Designing a minibinder against a HicB antitoxin

The chemical problem at this site was to cover a nonpolar patch of alanine, tryptophan and methionine while accommodating the acidic side chains around it. The target was a type II toxin-antitoxin system HicB family antitoxin from Gammaproteobacteria, and the binder was a helical protein of 94 residues. All structures and outcomes here are model predictions, and none was measured.

Target sequence: MQPYLIEMLWSAEDNAYLCIAPDLPGCSAVGDTPVEAVREMQDAMTAWLEACVAMGREQPQPIAQFRRVA

Starting binder: SEKEINKEIRIIIFELSQIKFFTKGGLELAQKLRKLLRKLIYSPEPVSDEDIKIVKEIFKEFREVAKDENMKKQLEEIEKRLIKVLEKKQEENQ

Backbone model:
Amino acid sequence: MQPYLIEMLWSAEDNAYLCIAPDLPGCSAVGDTPVEAVREMQDAMTAWLEACVAMGREQPQPIAQFRRVA
Amino acid sequence: SEKEINKEIRIIIFELSQIKFFTKGGLELAQKLRKLLRKLIYSPEPVSDEDIKIVKEIFKEFREVAKDENMKKQLEEIEKRLIKVLEKKQEENQ
Repeated sequence: MQPYLIEMLWSAEDNAYLCIAPDLPGCSAVGDTPVEAVREMQDAMTAWLEACVAMGREQPQPIAQFRRVA
Repeated sequence: SEKEINKEIRIIIFELSQIKFFTKGGLELAQKLRKLLRKLIYSPEPVSDEDIKIVKEIFKEFREVAKDENMKKQLEEIEKRLIKVLEKKQEENQ
């Protein structure tokens, strides 16, 4: 799996950590701890990318991390 | 074929990811279902009646947390399609 940027946010409303990947629209995960949320996010990203292959879609380029650095 | 069945399950997992649950409860149910379905794709063991029962229970919980009738309709259509695919996978593994 290519290295996609993962963003983690604390949701005070849900009292939980939320992960998203800006390059993978709709790919998200939630967990009670940061470690749990990242673990769930890795699983979610794998499933998202496998679905791209299954649908015959090209996987997105991992560009979000470079836009933040530059 | 089993390859086509598993392809359909992966597409269903993607469709679930596109539903905007907006709550921890909804997101956790989606995560639980995703993990179960991926287990069924990659496990050499046949799909069991218990696996199908667990999927149905997850969708019952989804309907309890769905925000409106449109989301309930989306979930109902996904459930019907997923159950058919899982039953087909169960039969092909027999």

Each variant was made from the baseline, the best design so far, and compared with it. Mutations always refer to the binder, whose first two helices faced the target.

F22I/Q31N changed a loop phenylalanine that grazed target Asp14, along with Gln31 in helix 2, which lay against target Ala29 and Glu40 and hydrogen-bonded to the target's Val30 backbone. What the pair produced was much weaker predicted binding. Asn31 kept the hydrogen bond but lost the Ala29 contact, while Ile22 still grazed Asp14. The shorter amide may have fitted less well, though neither mutation was tested alone.

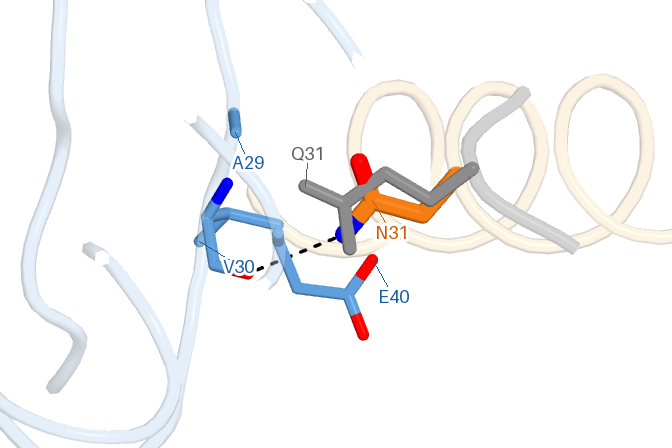
Q31N beside target Ala29, Val30 and Glu40, with the old side chain gray, the new one orange and target residues blue. Each close-up shows one of several predicted models, with close polar atoms joined by dashes; the discussion ignores those that don't recur across predictions.

R34K/K35R/R38L altered three basic residues in helix 2. Arg34 had formed salt bridges with target Glu40 and Asp43, bonded to the Glu40 backbone and rested on target Ala44 and Ala47. Lys35 had paired with Glu40, and Arg38 with Asp43 and target Glu50. Scoring suggested far poorer binding. No reliable pose emerged, so disruption of this charged network was only a plausible explanation.

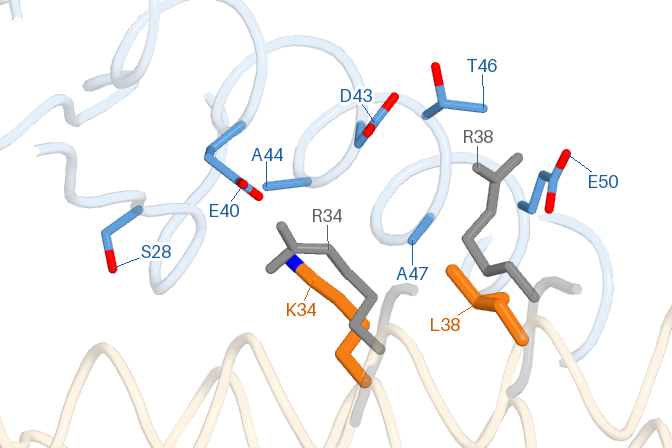
R34K and R38L near target Glu40, Asp43, Ala47 and Glu50.

R10A/F22M/Y42H removed the salt bridge from Arg10 in helix 1 to target Glu50 and its packing on target Ala54. It also replaced Phe22, near target Asp14, and Tyr42, a hydrogen-bond partner of Glu50. This sequence was predicted to bind about as tightly as the baseline and was not kept. His42 preserved the hydrogen bond, Met22 made no lasting contact, and binder Ile11 gained contact with Ala54. The Arg10 salt bridge seemed dispensable in this setting.

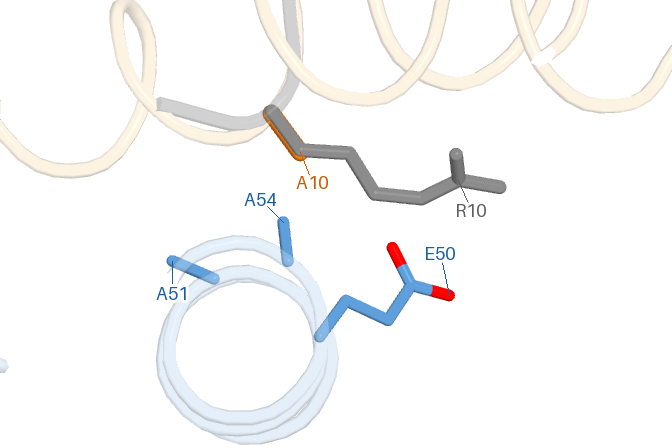
R10A near target Glu50, Ala51 and Ala54.

I11L/S17Y changed two helix 1 residues: Ile11, which lay on target Met55, and Ser17, which only brushed target Gly26 and Trp48. The result was weaker predicted binding. Leu11 still met Met55 and Tyr17 reached target Ala44, but binder Arg34 and Arg38 both lost their salt bridges to target Asp43. The bulky ring may have displaced the neighboring charged network.

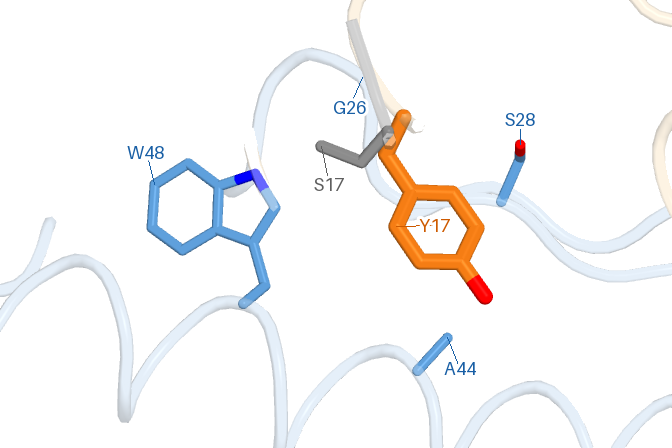
S17Y among target Gly26, Ser28, Ala44 and Trp48.

Q31L/Y42W replaced the helix 2 residues that hydrogen-bonded to the target's Val30 backbone and Glu50 side chain. Scoring pointed to much poorer binding. The model found no trustworthy pose. Leucine cannot supply a side-chain hydrogen bond and tryptophan needs more room than tyrosine, so either could have been responsible.

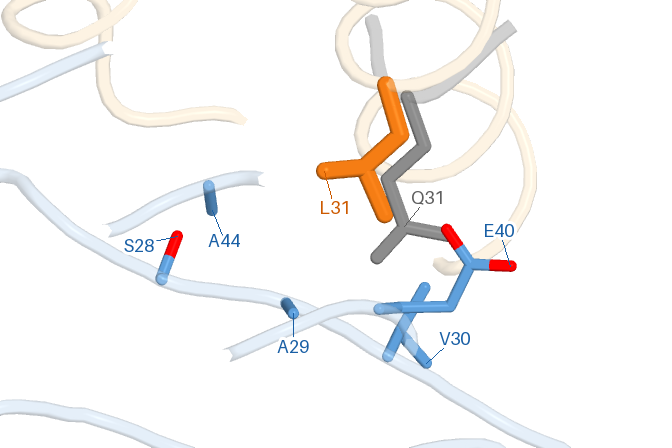
Q31L near target Ala29, Val30 and Glu40.

F14Y/E28L/R34W involved Phe14 in helix 1, which packed against target Trp48, Ala51 and Met55; Glu28, which sat near the like charge of target Asp32; and Arg34, the partner of target Glu40 and Asp43. The variant was predicted to bind far more loosely. Tyr14 added a hydrogen bond to target Arg57, and Leu28 touched target Val30. Trp34 retained packing but none of arginine's polar bonds, and binder Arg38 lost Asp43 too. Those losses probably outweighed the new contacts.

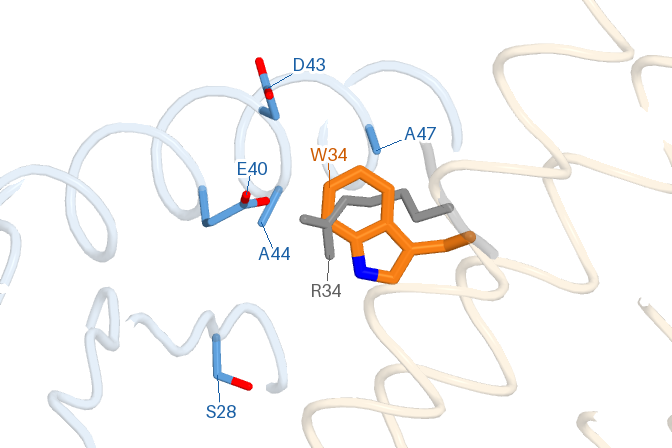
R34W beside target Glu40, Asp43, Ala44 and Ala47.

Q18L/K24Y replaced Gln18 in helix 1, bonded to the target's Pro25 backbone, and Lys24 in helix 2, which lay on target Asp14 and Ala16, made a backbone hydrogen bond to Asp14 and paired with target Asp32. Together they produced weaker computed binding. Leu18 only skimmed Pro25, and Tyr24 packed on Asp14, Ala16 and target Val30 without either polar bond. Packing apparently did not make up for the lost bonds.

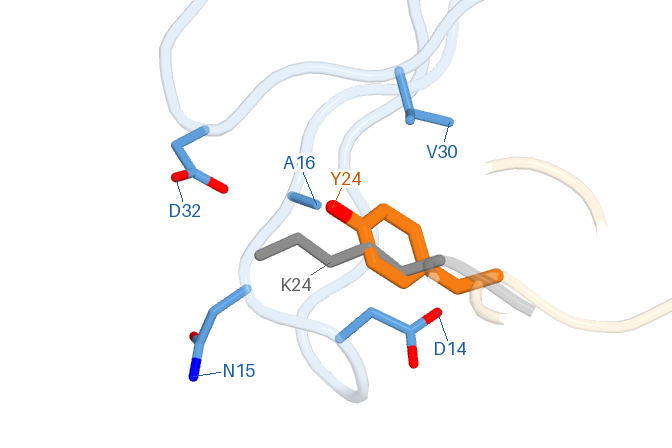
K24Y near target Asp14, Ala16, Val30 and Asp32.

F21L/K35H/I83V changed Lys35, salt-bridged to target Glu40, plus loop residue Phe21 and Ile83 in helix 4, neither in steady contact with the target. Scoring suggested better binding, and all three mutations entered the baseline. His35 hydrogen-bonded to Glu40, while Leu21 and Val83 still made no steady contact. A full positive charge at position 35 seemed unnecessary, but the contacts did not explain the gain.

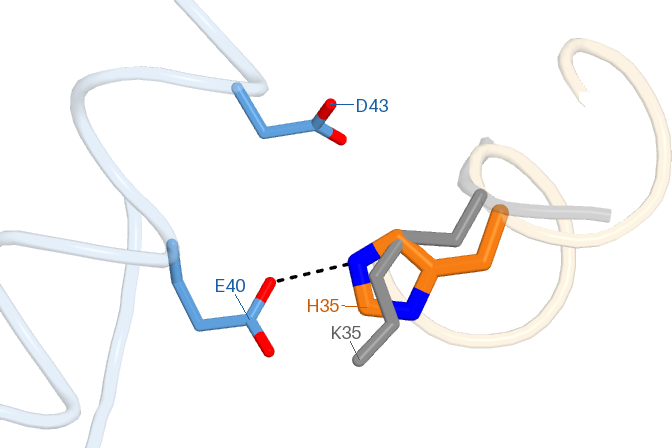
K35H beside target Glu40 and Asp43.

S17I/Y42R replaced the serine near target Gly26 and Trp48 and the tyrosine bonded to target Glu50. This sequence was expected to bind much more loosely. Ile17 pressed against target Cys27, Ala44, Ala47 and Trp48, while Arg42 made no stable contact despite its complementary charge. Crowding at position 17, the lost hydrogen bond, or both could have mattered.

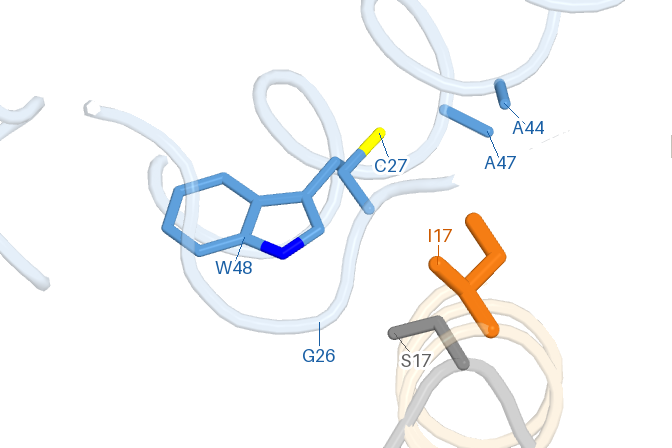
S17I among target Cys27, Ala44, Ala47 and Trp48.

S17L/T23N/R38H changed Ser17 again, along with loop residue Thr23, which grazed target Asp14, and Arg38, which bridged target Asp43 and Glu50. What came out was weaker predicted binding. Leu17 met target Trp48 and Asn23 still grazed Asp14, but His38 made neither salt bridge, and binder Arg34 lost Asp43. The shorter, largely neutral histidine was probably a poor match for two carboxylates, and leucine may have added crowding.

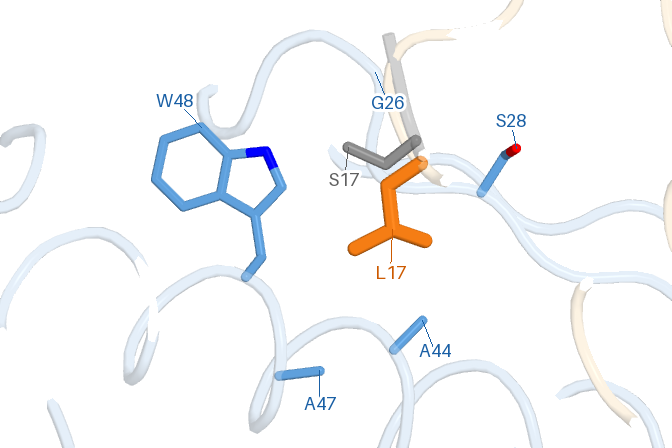
S17L near target Gly26, Ala44, Ala47 and Trp48.

K3E/I5L/E87K altered residues in helices 1 and 4 that had no steady target contact. Scoring indicated essentially unchanged binding, and the baseline stayed. The replacements made no contact either, which likely explained why two charge reversals mattered so little.

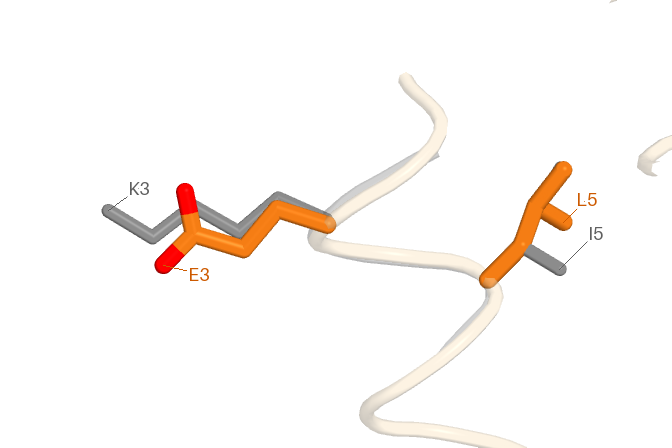
K3E and I5L, with no target residue close enough to be drawn.

L27Q/R34G replaced Leu27 in helix 2, which rested on target Val30, and removed the Arg34 side chain that engaged target Glu40 and Asp43. The variant was modelled as binding far more loosely. Gln27 kept the Val30 contact and bonded to target Ser28, but Gly34 held no contact and binder Arg38 lost Asp43. Besides emptying the site, glycine may have destabilized the helix.

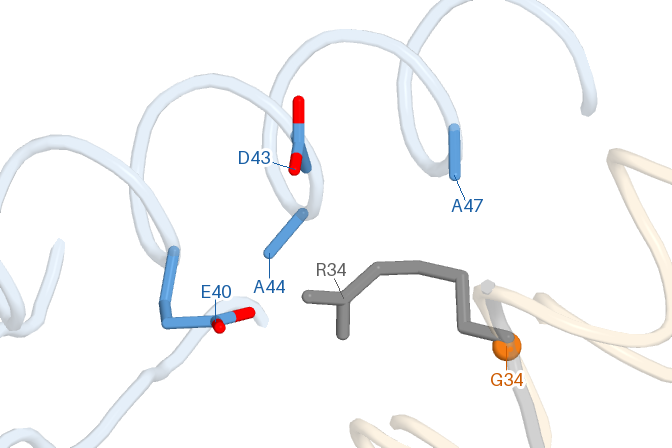
R34G near target Glu40, Asp43, Ala44 and Ala47.

I11Y/F14M/R38A changed the two helix 1 residues covering target Met55, as well as the arginine spanning target Asp43 and Glu50. They produced much weaker predicted binding. Tyr11 and Met14 still covered the nonpolar patch, whereas Ala38 lost contact and binder Arg34 no longer paired with Asp43. This again suggested that the two arginines supported each other, although altered packing could have contributed.

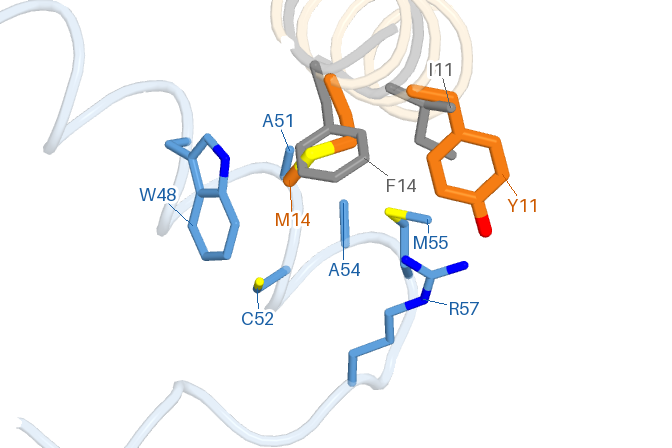
F14M and I11Y against target Trp48, Ala51, Ala54 and Met55.

S17A/I54E/V55A changed the serine near target Gly26 and Trp48 and two helix 3 residues without steady target contact. Scoring suggested about the same binding, so the variant was set aside. Ala17 just brushed Gly26, and the other two stayed off the interface. Position 17 appeared to need a small side chain more than a hydroxyl.

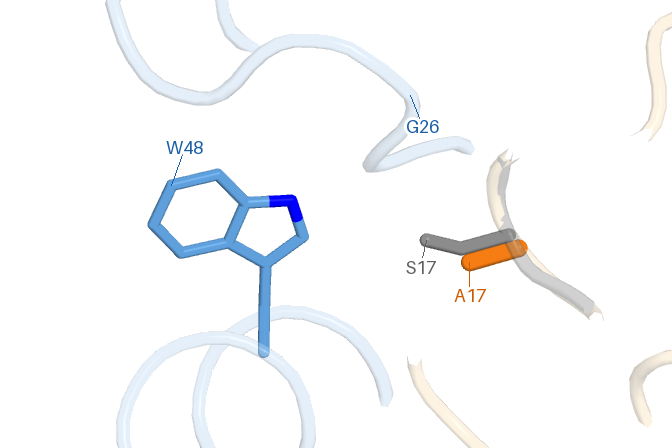
S17A near target Gly26 and Trp48.

R10F/F14L replaced the arginine paired with target Glu50 and the ring lying on target Trp48, Ala51 and Met55. This sequence was predicted to bind more loosely. Phe10 packed on target Glu50, Ala51 and Ala54, and Leu14 kept the ring's partners, but binder Arg34 lost its salt bridge to target Asp43. Since an earlier variant had tolerated losing Arg10, added bulk there or the missing ring at position 14 seemed likelier causes than lost charge.

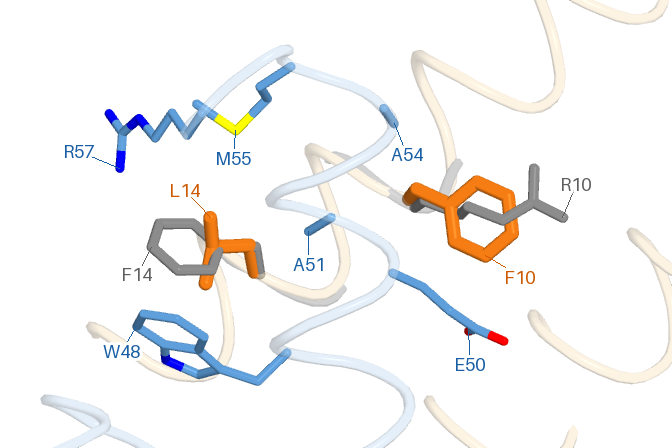
F14L and R10F near target Trp48, Glu50, Ala51, Ala54 and Met55.

Q18N/K24R shortened the glutamine bonded to the target's Pro25 backbone and enlarged the lysine engaging target Asp14 and Asp32. The computed result was weaker binding. Arg24 kept both polar bonds and added one to the target's Asn15 backbone, though it left target Val30. Asn18 lost its hydrogen bond, probably for lack of reach.

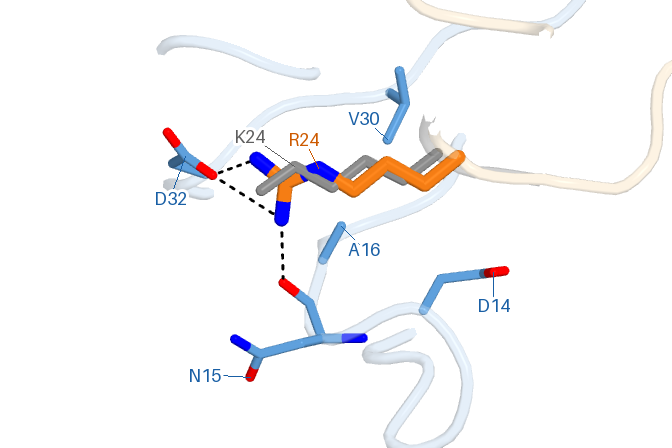
K24R near target Asp14, Asn15, Ala16, Val30 and Asp32.

F14Y/L16V changed the ring on target Trp48, Ala51 and Met55, plus Leu16 in helix 1, which had no steady target contact. Scoring suggested better binding, and both mutations joined the baseline. Tyr14 kept the packing and hydrogen-bonded to target Arg57, this time with binder Arg34 intact. That bond was the likeliest benefit, although an indirect effect of Val16, still off the interface, could not be excluded.

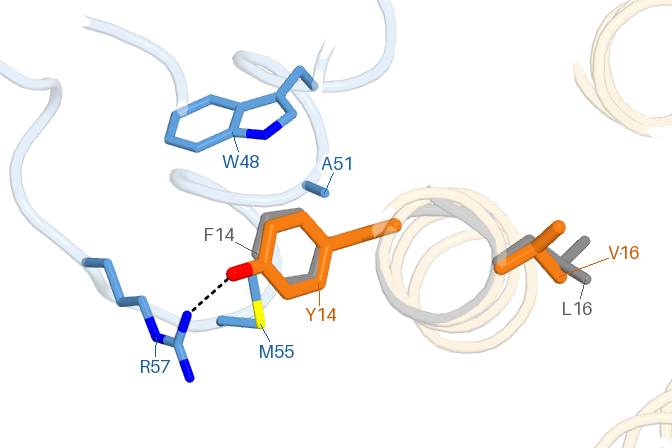
F14Y and L16V, shown with target Trp48, Ala51, Met55 and Arg57.

K7V/R34Y replaced Lys7 in helix 1, which lay on target Ala54, and the arginine paired with target Glu40 and Asp43. The variant was predicted to bind far more loosely. Val7 still touched Ala54, but Tyr34 found no steady partner and binder Arg38 again lost Asp43. A neutral ring apparently could not sustain the charged network.

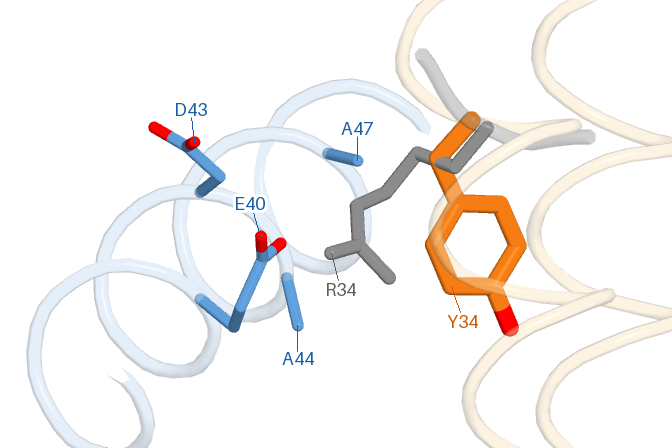
R34Y near target Glu40, Asp43, Ala44 and Ala47.

The best design overall carried F14Y/L16V/F21L/K35H/I83V. It was predicted to bind better than the starting design, with a confidently modelled interface.

Final binder: SEKEINKEIRIIIYEVSQIKLFTKGGLELAQKLRHLLRKLIYSPEPVSDEDIKIVKEIFKEFREVAKDENMKKQLEEIEKRLVKVLEKKQEENQ

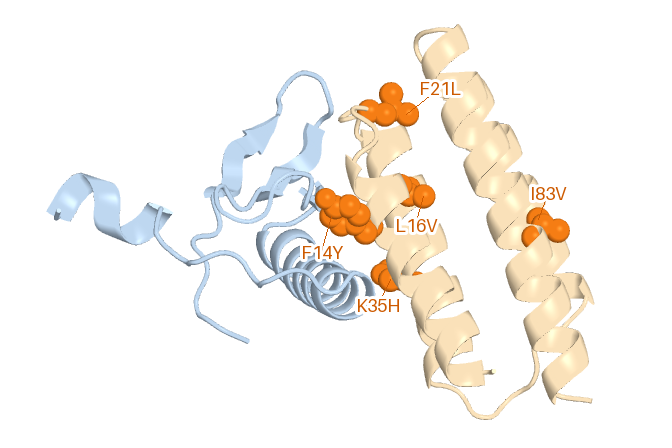
The final complex, with the target pale blue, the binder pale orange and the side chains that differ from the start as orange spheres.

Because mutations always came in groups, the preferences at individual positions remained inferences. The predictions most consistently favored binder Arg34 and Arg38 facing target Glu40, Asp43 and Glu50, supported by hydrogen-bonding residues at binder positions 35 and 42. On the nonpolar patch they favored binder Ile11 and Tyr14, whose ring covered target Trp48, Ala51 and Met55 while its hydroxyl reached target Arg57. They also favored binder Gln18 and Gln31 for bonding to the target backbone, Lys24 beside target Asp14 and Asp32, and serine or alanine at binder position 17. They argued against enlarging that small residue, shortening the glutamines, or trading the polar bonds of helix 2 for extra nonpolar contact.